# Side-chain changes in a nanobody against a bacterial P-II protein

The nanobody in this study covered a largely helical surface of a bacterial nitrogen regulatory protein of the P-II family. The patch, which ran into an adjoining loop, mixed charged and polar side chains with aromatic and small hydrophobic ones.

Target sequence: MKRKLLTVITEQALERQLVQCIKAAGAHGYTITEARGEGQRGVRNADFDQGANIRVEVVCEANVAQQISEELHRRYFRDFAMVLYLSDVEVLRPEKF

Starting nanobody: QVKLQESGGGLVQPGESLTLSCAVSVRLLSSDIAGWYRQAPGKQREMVASIDDEGHAIYLDSVKGRFTVSRDNTKNTVKLQMNSLKPEDTAIYYCNADLFRRGRINEYWGQGTQVTVSS

The predicted pose of the binder on its target:
Amino acid sequence: MKRKLLTVITEQALERQLVQCIKAAGAHGYTITEARGEGQRGVRNADFDQGANIRVEVVCEANVAQQISEELHRRYFRDFAMVLYLSDVEVLRPEKF
Amino acid sequence: QVKLQESGGGLVQPGESLTLSCAVSVRLLSSDIAGWYRQAPGKQREMVASIDDEGHAIYLDSVKGRFTVSRDNTKNTVKLQMNSLKPEDTAIYYCNADLFRRGRINEYWGQGTQVTVSS
């Protein structure tokens, strides 16, 4: 059964906000891991911070992934370092995603 | 010092309406997010509604169509209109504001106001 894997790599400071957006879109679950790396910051951030990053992964239906992506882009993309991408995945227990 | 002060809570019958109001002591800017959370006894605090400066709101699924969040940047107030209230809506309701300062989110919370829907 096909699903989407939404991956968000962003600043640890956004963890609560990401989780709230994920839950509001109706996702069944998420995984957060620690991340380190180098990337672009948001264009409106006048004081860039090299703080800790997180990777948040959500396996969900395409419409849920789109809703999360659109809300995160609307609210945070301008002011925070954030990378979002979607992957196609095949899940073995689709009723859980 | 940033202060959030809720008002409008109380005891109501099922099906009735309440309007919660939150006064924010500082000007809300275009990047700031405001909203309402609630906590019932023995449960974790959950987001009820959240609104950006352009009026785009997201809601907890169980309150969609019944609750409406609004934001008045002229008066620095955030309101939650709660219609068709149910016993499961009983909780302490907290105003929240996430303020962007120096590229960081600063989170502020009110003291909470009790909403009780009798069964």

All structures and binding effects described here were computed, and none was measured. Residues are numbered sequentially along each chain, without an antibody numbering scheme. Every change was made in the binder, in one of its complementarity-determining regions (CDRs), and each variant was built on and compared with the best design so far.

## Trial 1: D98E

The CDR3 change D98E left predicted binding about the same. D98 had formed a salt bridge with target R16 and a hydrogen bond to target Q17. The longer glutamate kept the bridge, rested against Q17 and reached target Y76 with a hydrogen bond. Binder S31 gained a hydrogen bond to target D79, while binder E107 lost its bond to Q17. These gains and losses may have cancelled, and the change was not kept.

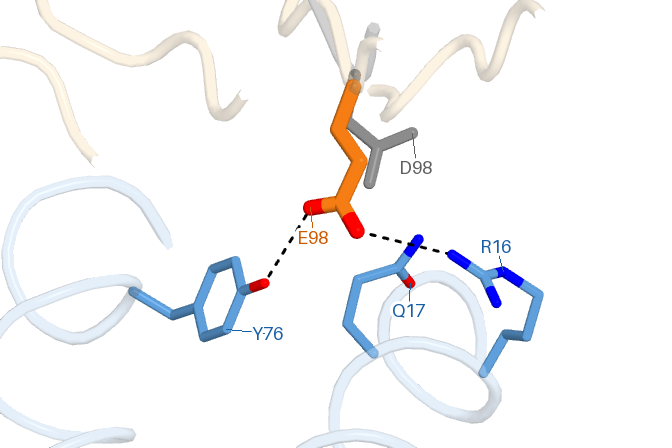
D98E beside target R16, Q17 and Y76, with the old side chain in gray, the new one in orange and target residues in blue. Dashes in these pictures mark polar contacts in a single prediction; the text follows the consensus of the predictions, so the two can differ.

## Trial 2: F100W

F100W, also in CDR3, was predicted to diminish binding. The phenylalanine had lain against target F80, but the tryptophan variant could not be placed reliably on the target. The larger ring may have been hard to accommodate, and F100 stayed.

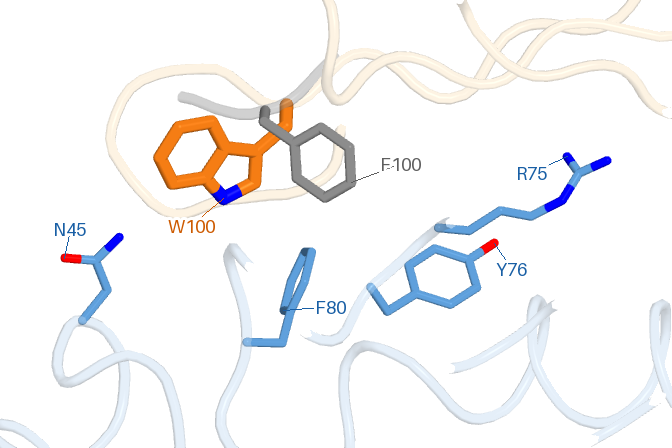
F100W with target N45, R75, Y76 and F80.

## Trial 3: R104H

With R104H in CDR3, predicted affinity was essentially unchanged. Neither side chain made a lasting contact with the target, which suggested that the arginine's charge contributed little. The change was set aside.

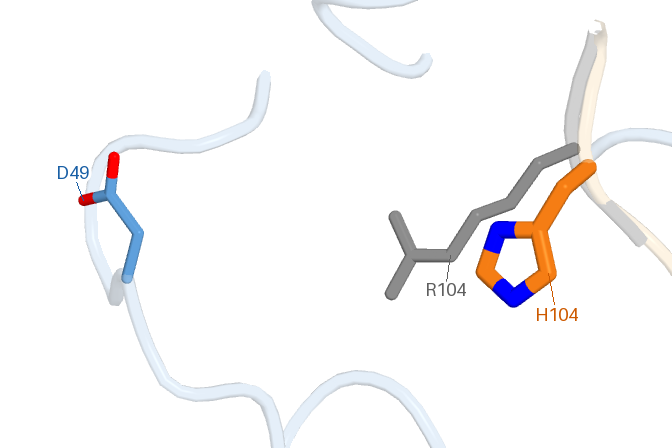
R104H with target D49.

## Trial 4: I58A and R104N

Computed binding went down when I58A in CDR2 was combined with R104N in CDR3. I58 had nestled among target C21, A24, E71 and R75, whereas binder R104 had no stable partner. The variant's position on the target was uncertain. Alanine would remove much of the nonpolar contact at position 58, but neither change was tested alone, so the cause remained open. Both were dropped.

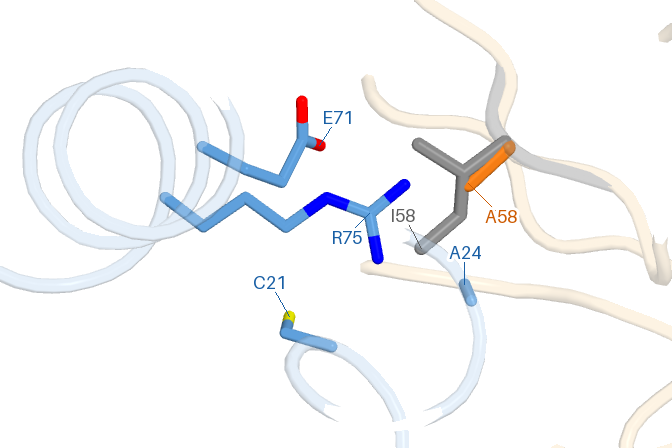
I58A, with the variant laid onto the earlier design's pose, among target C21, A24, E71 and R75.

## Trial 5: D52N

Predicted binding was reduced by D52N in CDR2. The aspartate had only grazed target R74 and R75, and the asparagine variant gave no dependable model of the complex. Charges attract beyond direct contact, so neutralizing an acid near these arginines may have been costly. D52 was retained.

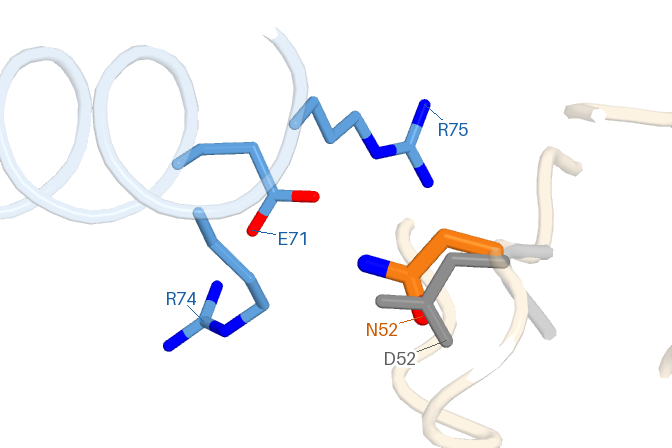
D52N, with the variant laid onto the earlier design's pose, near target E71, R74 and R75.

## Trial 6: S31D and S50N

Together, S31D in CDR1 and S50N in CDR2 lowered predicted affinity. S31 had just brushed target D79, while S50 had hydrogen-bonded to target R75, including through a backbone contact. No trustworthy arrangement emerged for the variant. The new aspartate might have repelled D79, or the asparagine might have disturbed the bonding to R75. The trial could not separate these possibilities, and neither change was kept.

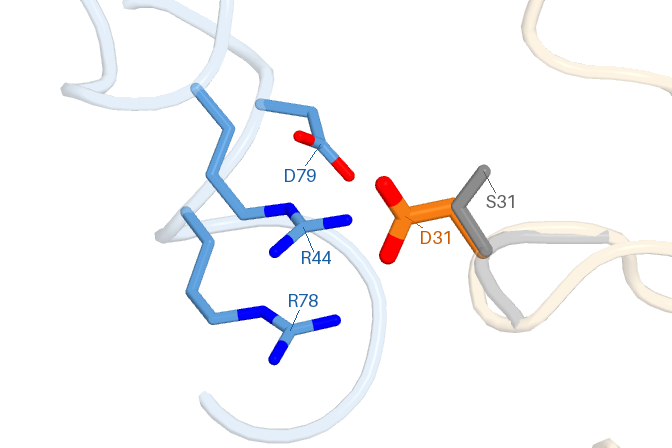
S31D, with the variant laid onto the earlier design's pose, near target R44, R78 and D79.

## Trial 7: I33D

I33D in CDR1 made little difference to computed binding. The isoleucine had leaned on target R75, and the aspartate instead formed a salt bridge with it and a hydrogen bond to target Y76. Binder H56 gained a backbone hydrogen bond with R75, but binder I105 lost contact with target Q17. A charged group must shed water to enter an interface, a cost that may have offset the new bonds. I33 remained.

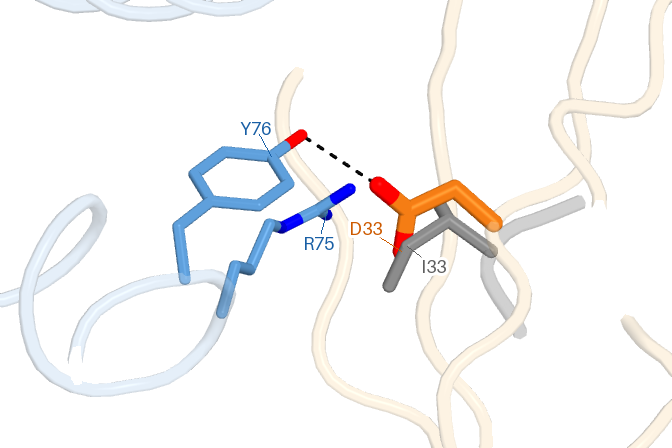
I33D beside target R75 and Y76.

## Trial 8: G103N

Predicted binding was roughly unchanged by G103N in CDR3. The glycine had been in marginal contact with target F80, and the asparagine found no consistent partner. Binder I105 again slipped away from target Q17, at no evident cost. The change was not adopted.

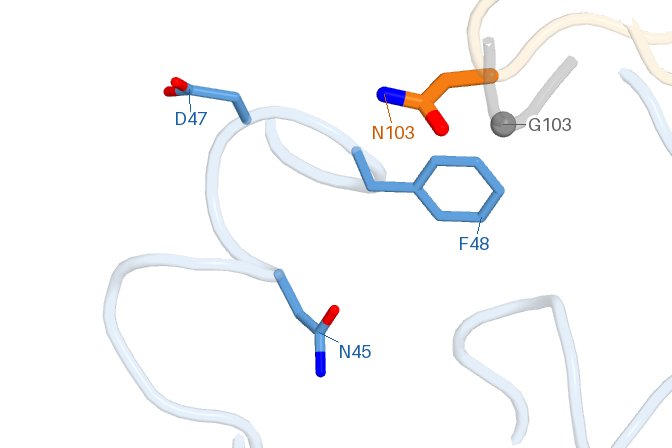
G103N with target N45, D47 and F48.

## Trial 9: R104Y

For the CDR3 change R104Y, predicted affinity was lower. The arginine had no regular contact to lose, and the tyrosine variant could not be positioned with confidence, so the contacts offered no explanation. Since histidine had been tolerated here, loss of charge alone seemed an unlikely cause. R104 stayed.

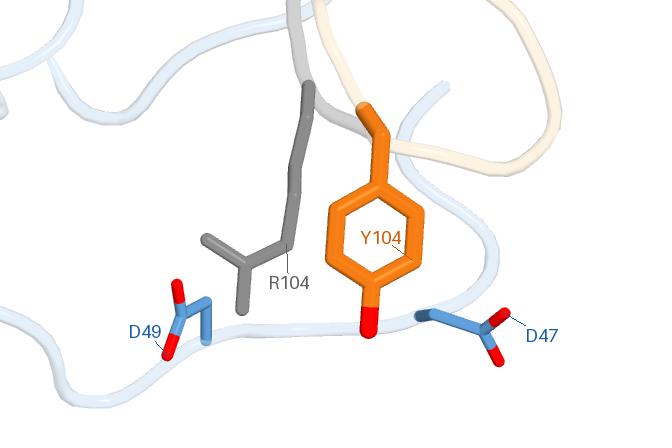
R104Y, with the variant laid onto the earlier design's pose, near target D47 and D49.

## Trial 10: F100I

F100I in CDR3 was predicted to boost binding greatly. Where phenylalanine had engaged only target F80, isoleucine fitted against target Y76, D79 and F80, and binder I105 gained contact with target A13. A compact, branched side chain apparently settled into this aromatic corner better than a flat ring, a reading consistent with the earlier result for tryptophan. This variant became the best design so far.

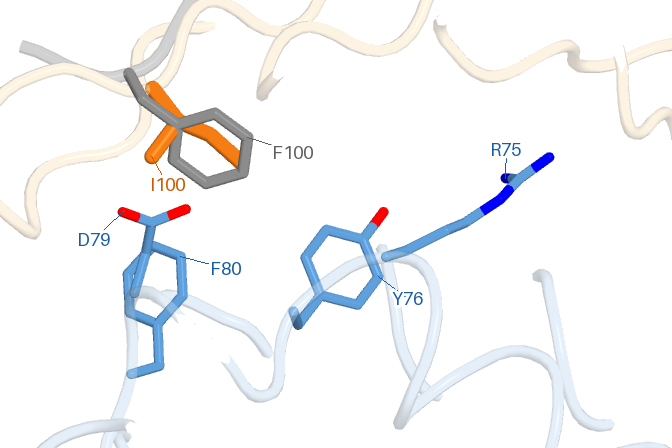
F100I among target R75, Y76, D79 and F80.

## Trial 11: E107N

Computed binding fell with E107N in CDR3. The glutamate had lain along target R16, forming a salt bridge with it and a hydrogen bond to target Q17. The shorter, neutral asparagine scarcely reached R16, and binder H56 also lost its hydrogen bond to target E71. Charge and reach probably both mattered, and E107 was retained.

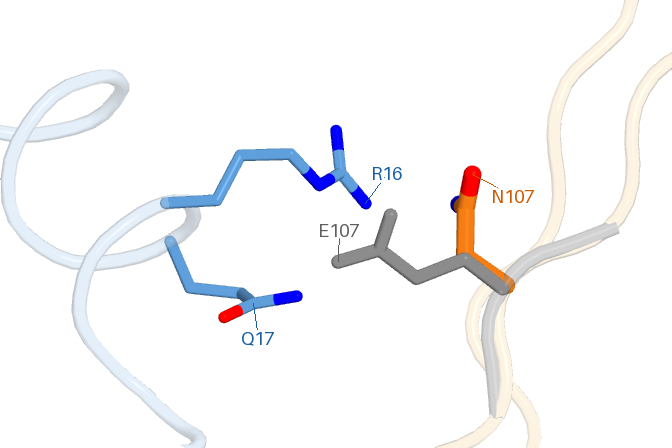
E107N beside target R16 and Q17.

## Trial 12: I58F and D98E

Predicted binding was improved by pairing I58F in CDR2 with D98E in CDR3. The phenylalanine lay against target C21 and E71, giving up the isoleucine's contacts with target A24 and R75. E98 hydrogen-bonded to target Y76 in place of the aspartate's bonds to target R16 and Q17.

The binder's framework also engaged more closely: Q44 hydrogen-bonded to target K23, and M47 gained a backbone hydrogen bond with target Q20 and contact with A24. An unfavorable approach between binder D52 and target E71 disappeared, as did the backbone bond between binder S50 and R75 and the contact of binder I105 with target A13. The binder may have settled slightly differently as a whole. D98E alone had been neutral in an earlier design, but I58F was never isolated, so the gain belonged to the pair. Both changes were carried forward.

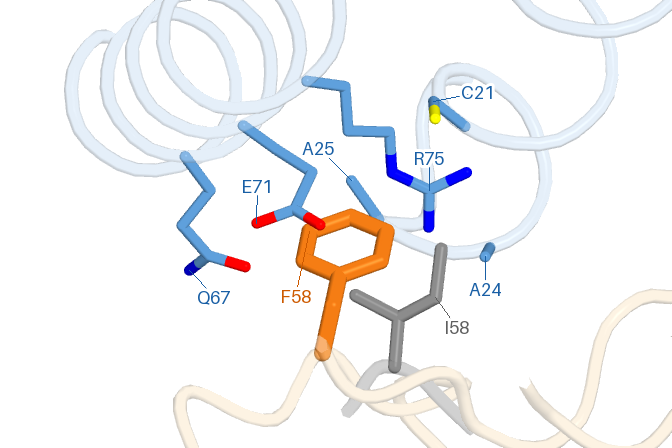
I58F among target C21, A24, A25, Q67, E71 and R75.

## Trial 13: G103S

After G103S in CDR3, predicted affinity stayed about level. The glycine had skimmed target D79 and F80, and the serine added a hydrogen bond to the backbone of D79. Such a bond at an interface edge may merely replace one to water. The change was not kept.

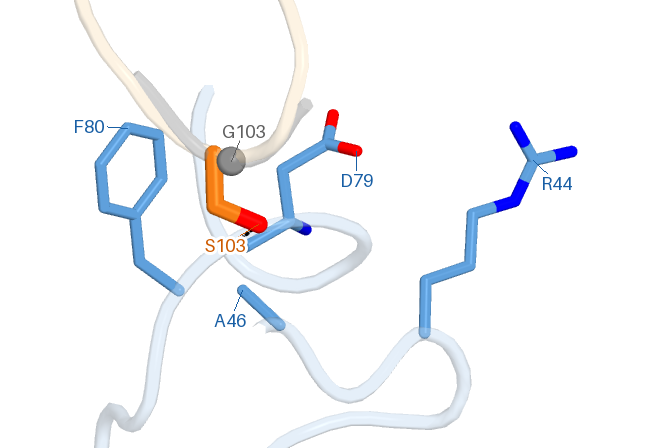
G103S with target R44, A46, D79 and F80.

## Trial 14: S50T

Computed binding went up with S50T in CDR2. Threonine preserved the serine's hydrogen bond to target R75 and also pressed against that residue. Its extra methyl group probably supplied nonpolar contact while the hydroxyl kept its role. The change joined the best design so far.

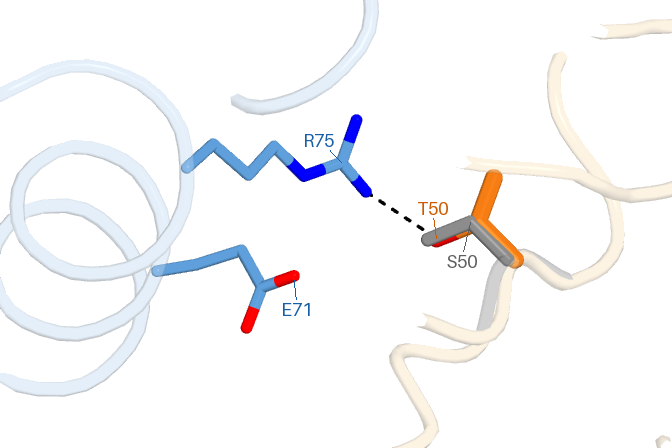
S50T beside target E71 and R75.

## Trial 15: H56D

H56D in CDR2 was predicted to diminish binding sharply. In the best design so far, the histidine both rested on target R74 and hydrogen-bonded to it. Aspartate still touched R74 but lost the hydrogen bond and formed no salt bridge. Its negative charge may also have been poorly suited to a site near target E71 and binder D52. H56 stayed.

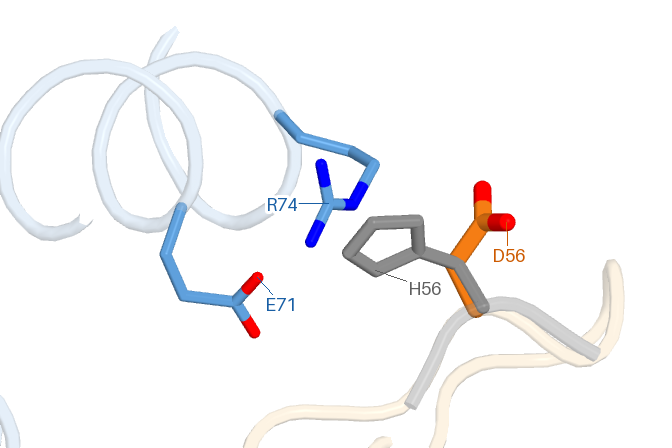
H56D beside target E71 and R74.

## Trial 16: R102K

The CDR3 change R102K had no appreciable effect on predicted binding. It conserved the positive charge, and neither side chain engaged the target consistently. The arginine was left in place.

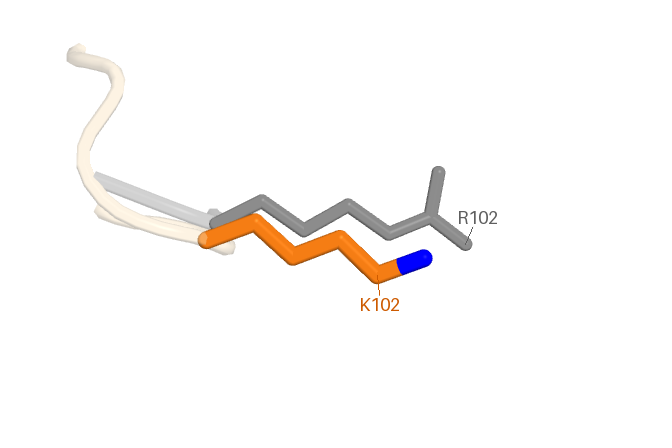
R102K, with no target residue close enough to be drawn.

## Trial 17: R101H and R102K

Combining R101H and R102K in CDR3 left predicted affinity much as it was. Neither position held a stable target contact before or after, so this stretch of the loop appeared to contribute little directly. Neither change was adopted.

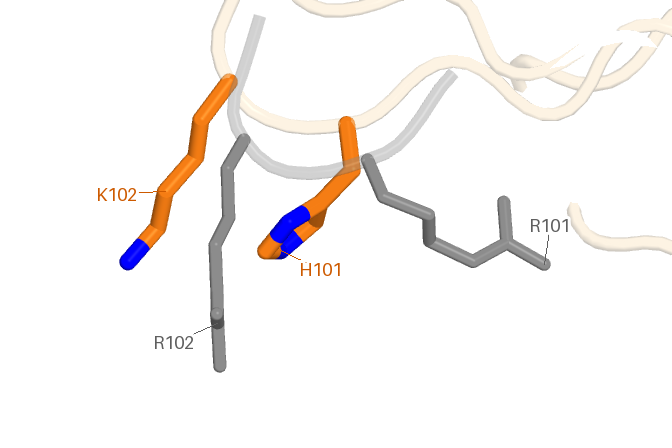
R101H and R102K, with no target residue close enough to be drawn.

## Trial 18: F58W

Predicted binding was greatly reduced by F58W in CDR2. The phenylalanine had sat against target C21, Q67 and E71. Tryptophan kept C21 and E71, lost Q67 and spread onto target A24 and A25. Although binder E98 gained contact with target Q17, the framework suffered: M47 lost its backbone hydrogen bond with target Q20 and its contact with C21, and L60 lost A24. The larger ring probably displaced these neighbors, and F58 was retained.

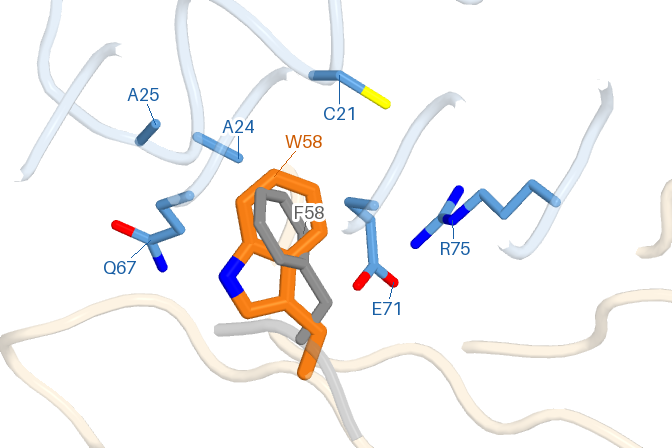
F58W among target C21, A24, A25, Q67, E71 and R75.

## The final design and the target's preferences

The best design overall came from trial 14 and carried S50T, I58F, D98E and F100I. Its predicted binding was far better than that of the starting nanobody, although the interface was modelled with only moderate confidence.

Final sequence: QVKLQESGGGLVQPGESLTLSCAVSVRLLSSDIAGWYRQAPGKQREMVATIDDEGHAFYLDSVKGRFTVSRDNTKNTVKLQMNSLKPEDTAIYYCNAELIRRGRINEYWGQGTQVTVSS

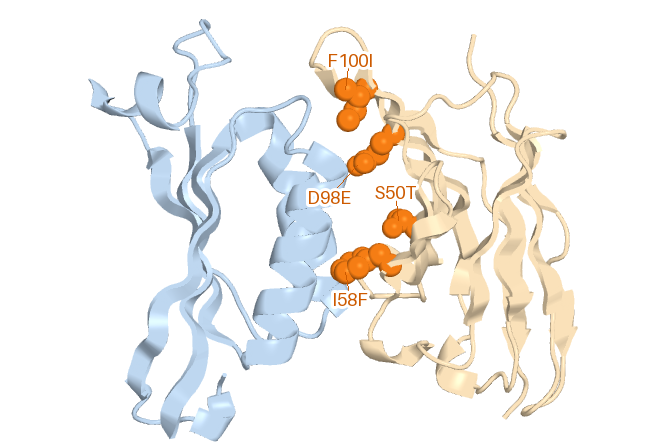
The whole final complex, with the target in pale blue, the binder in pale orange and the side chains that differ from the start as orange spheres.

The predictions favored hydrophobic side chains of the proper size and shape at two sites. Binder position 100 suited a compact, branched isoleucine against target Y76, D79 and F80, with binder I105 covering target L14, Q17, Y76 and F80 alongside it. Position 58 suited phenylalanine against target C21, Q67 and E71, at least when accompanied by E98. The framework extended this second site, with Y37, Q44, M47, L60, D61 and K64 meeting target Q20, C21, K23, A24 and Q67.

Around the target's arginines, the predictions favored a particular partner for each. Target R16 called for the long, acidic E107, while nearby binder E98 hydrogen-bonded to target Q17 and Y76. Target R75 suited the hydroxyl and methyl of T50, flanked by binder I33. Target R74 suited the ring and hydrogen bond of H56, with binder D52 best left acidic.

The predictions argued against tryptophan at binder positions 58 and 100, aspartate at 56, asparagine at 52 and 107, and tyrosine at 104. The other single changes at positions 101 to 104 were neutral, as were the added polar bonds from positions 33 and 103. On this target, the models favored a close fit that preserved neighboring contacts over extra bulk or extra hydrogen bonds.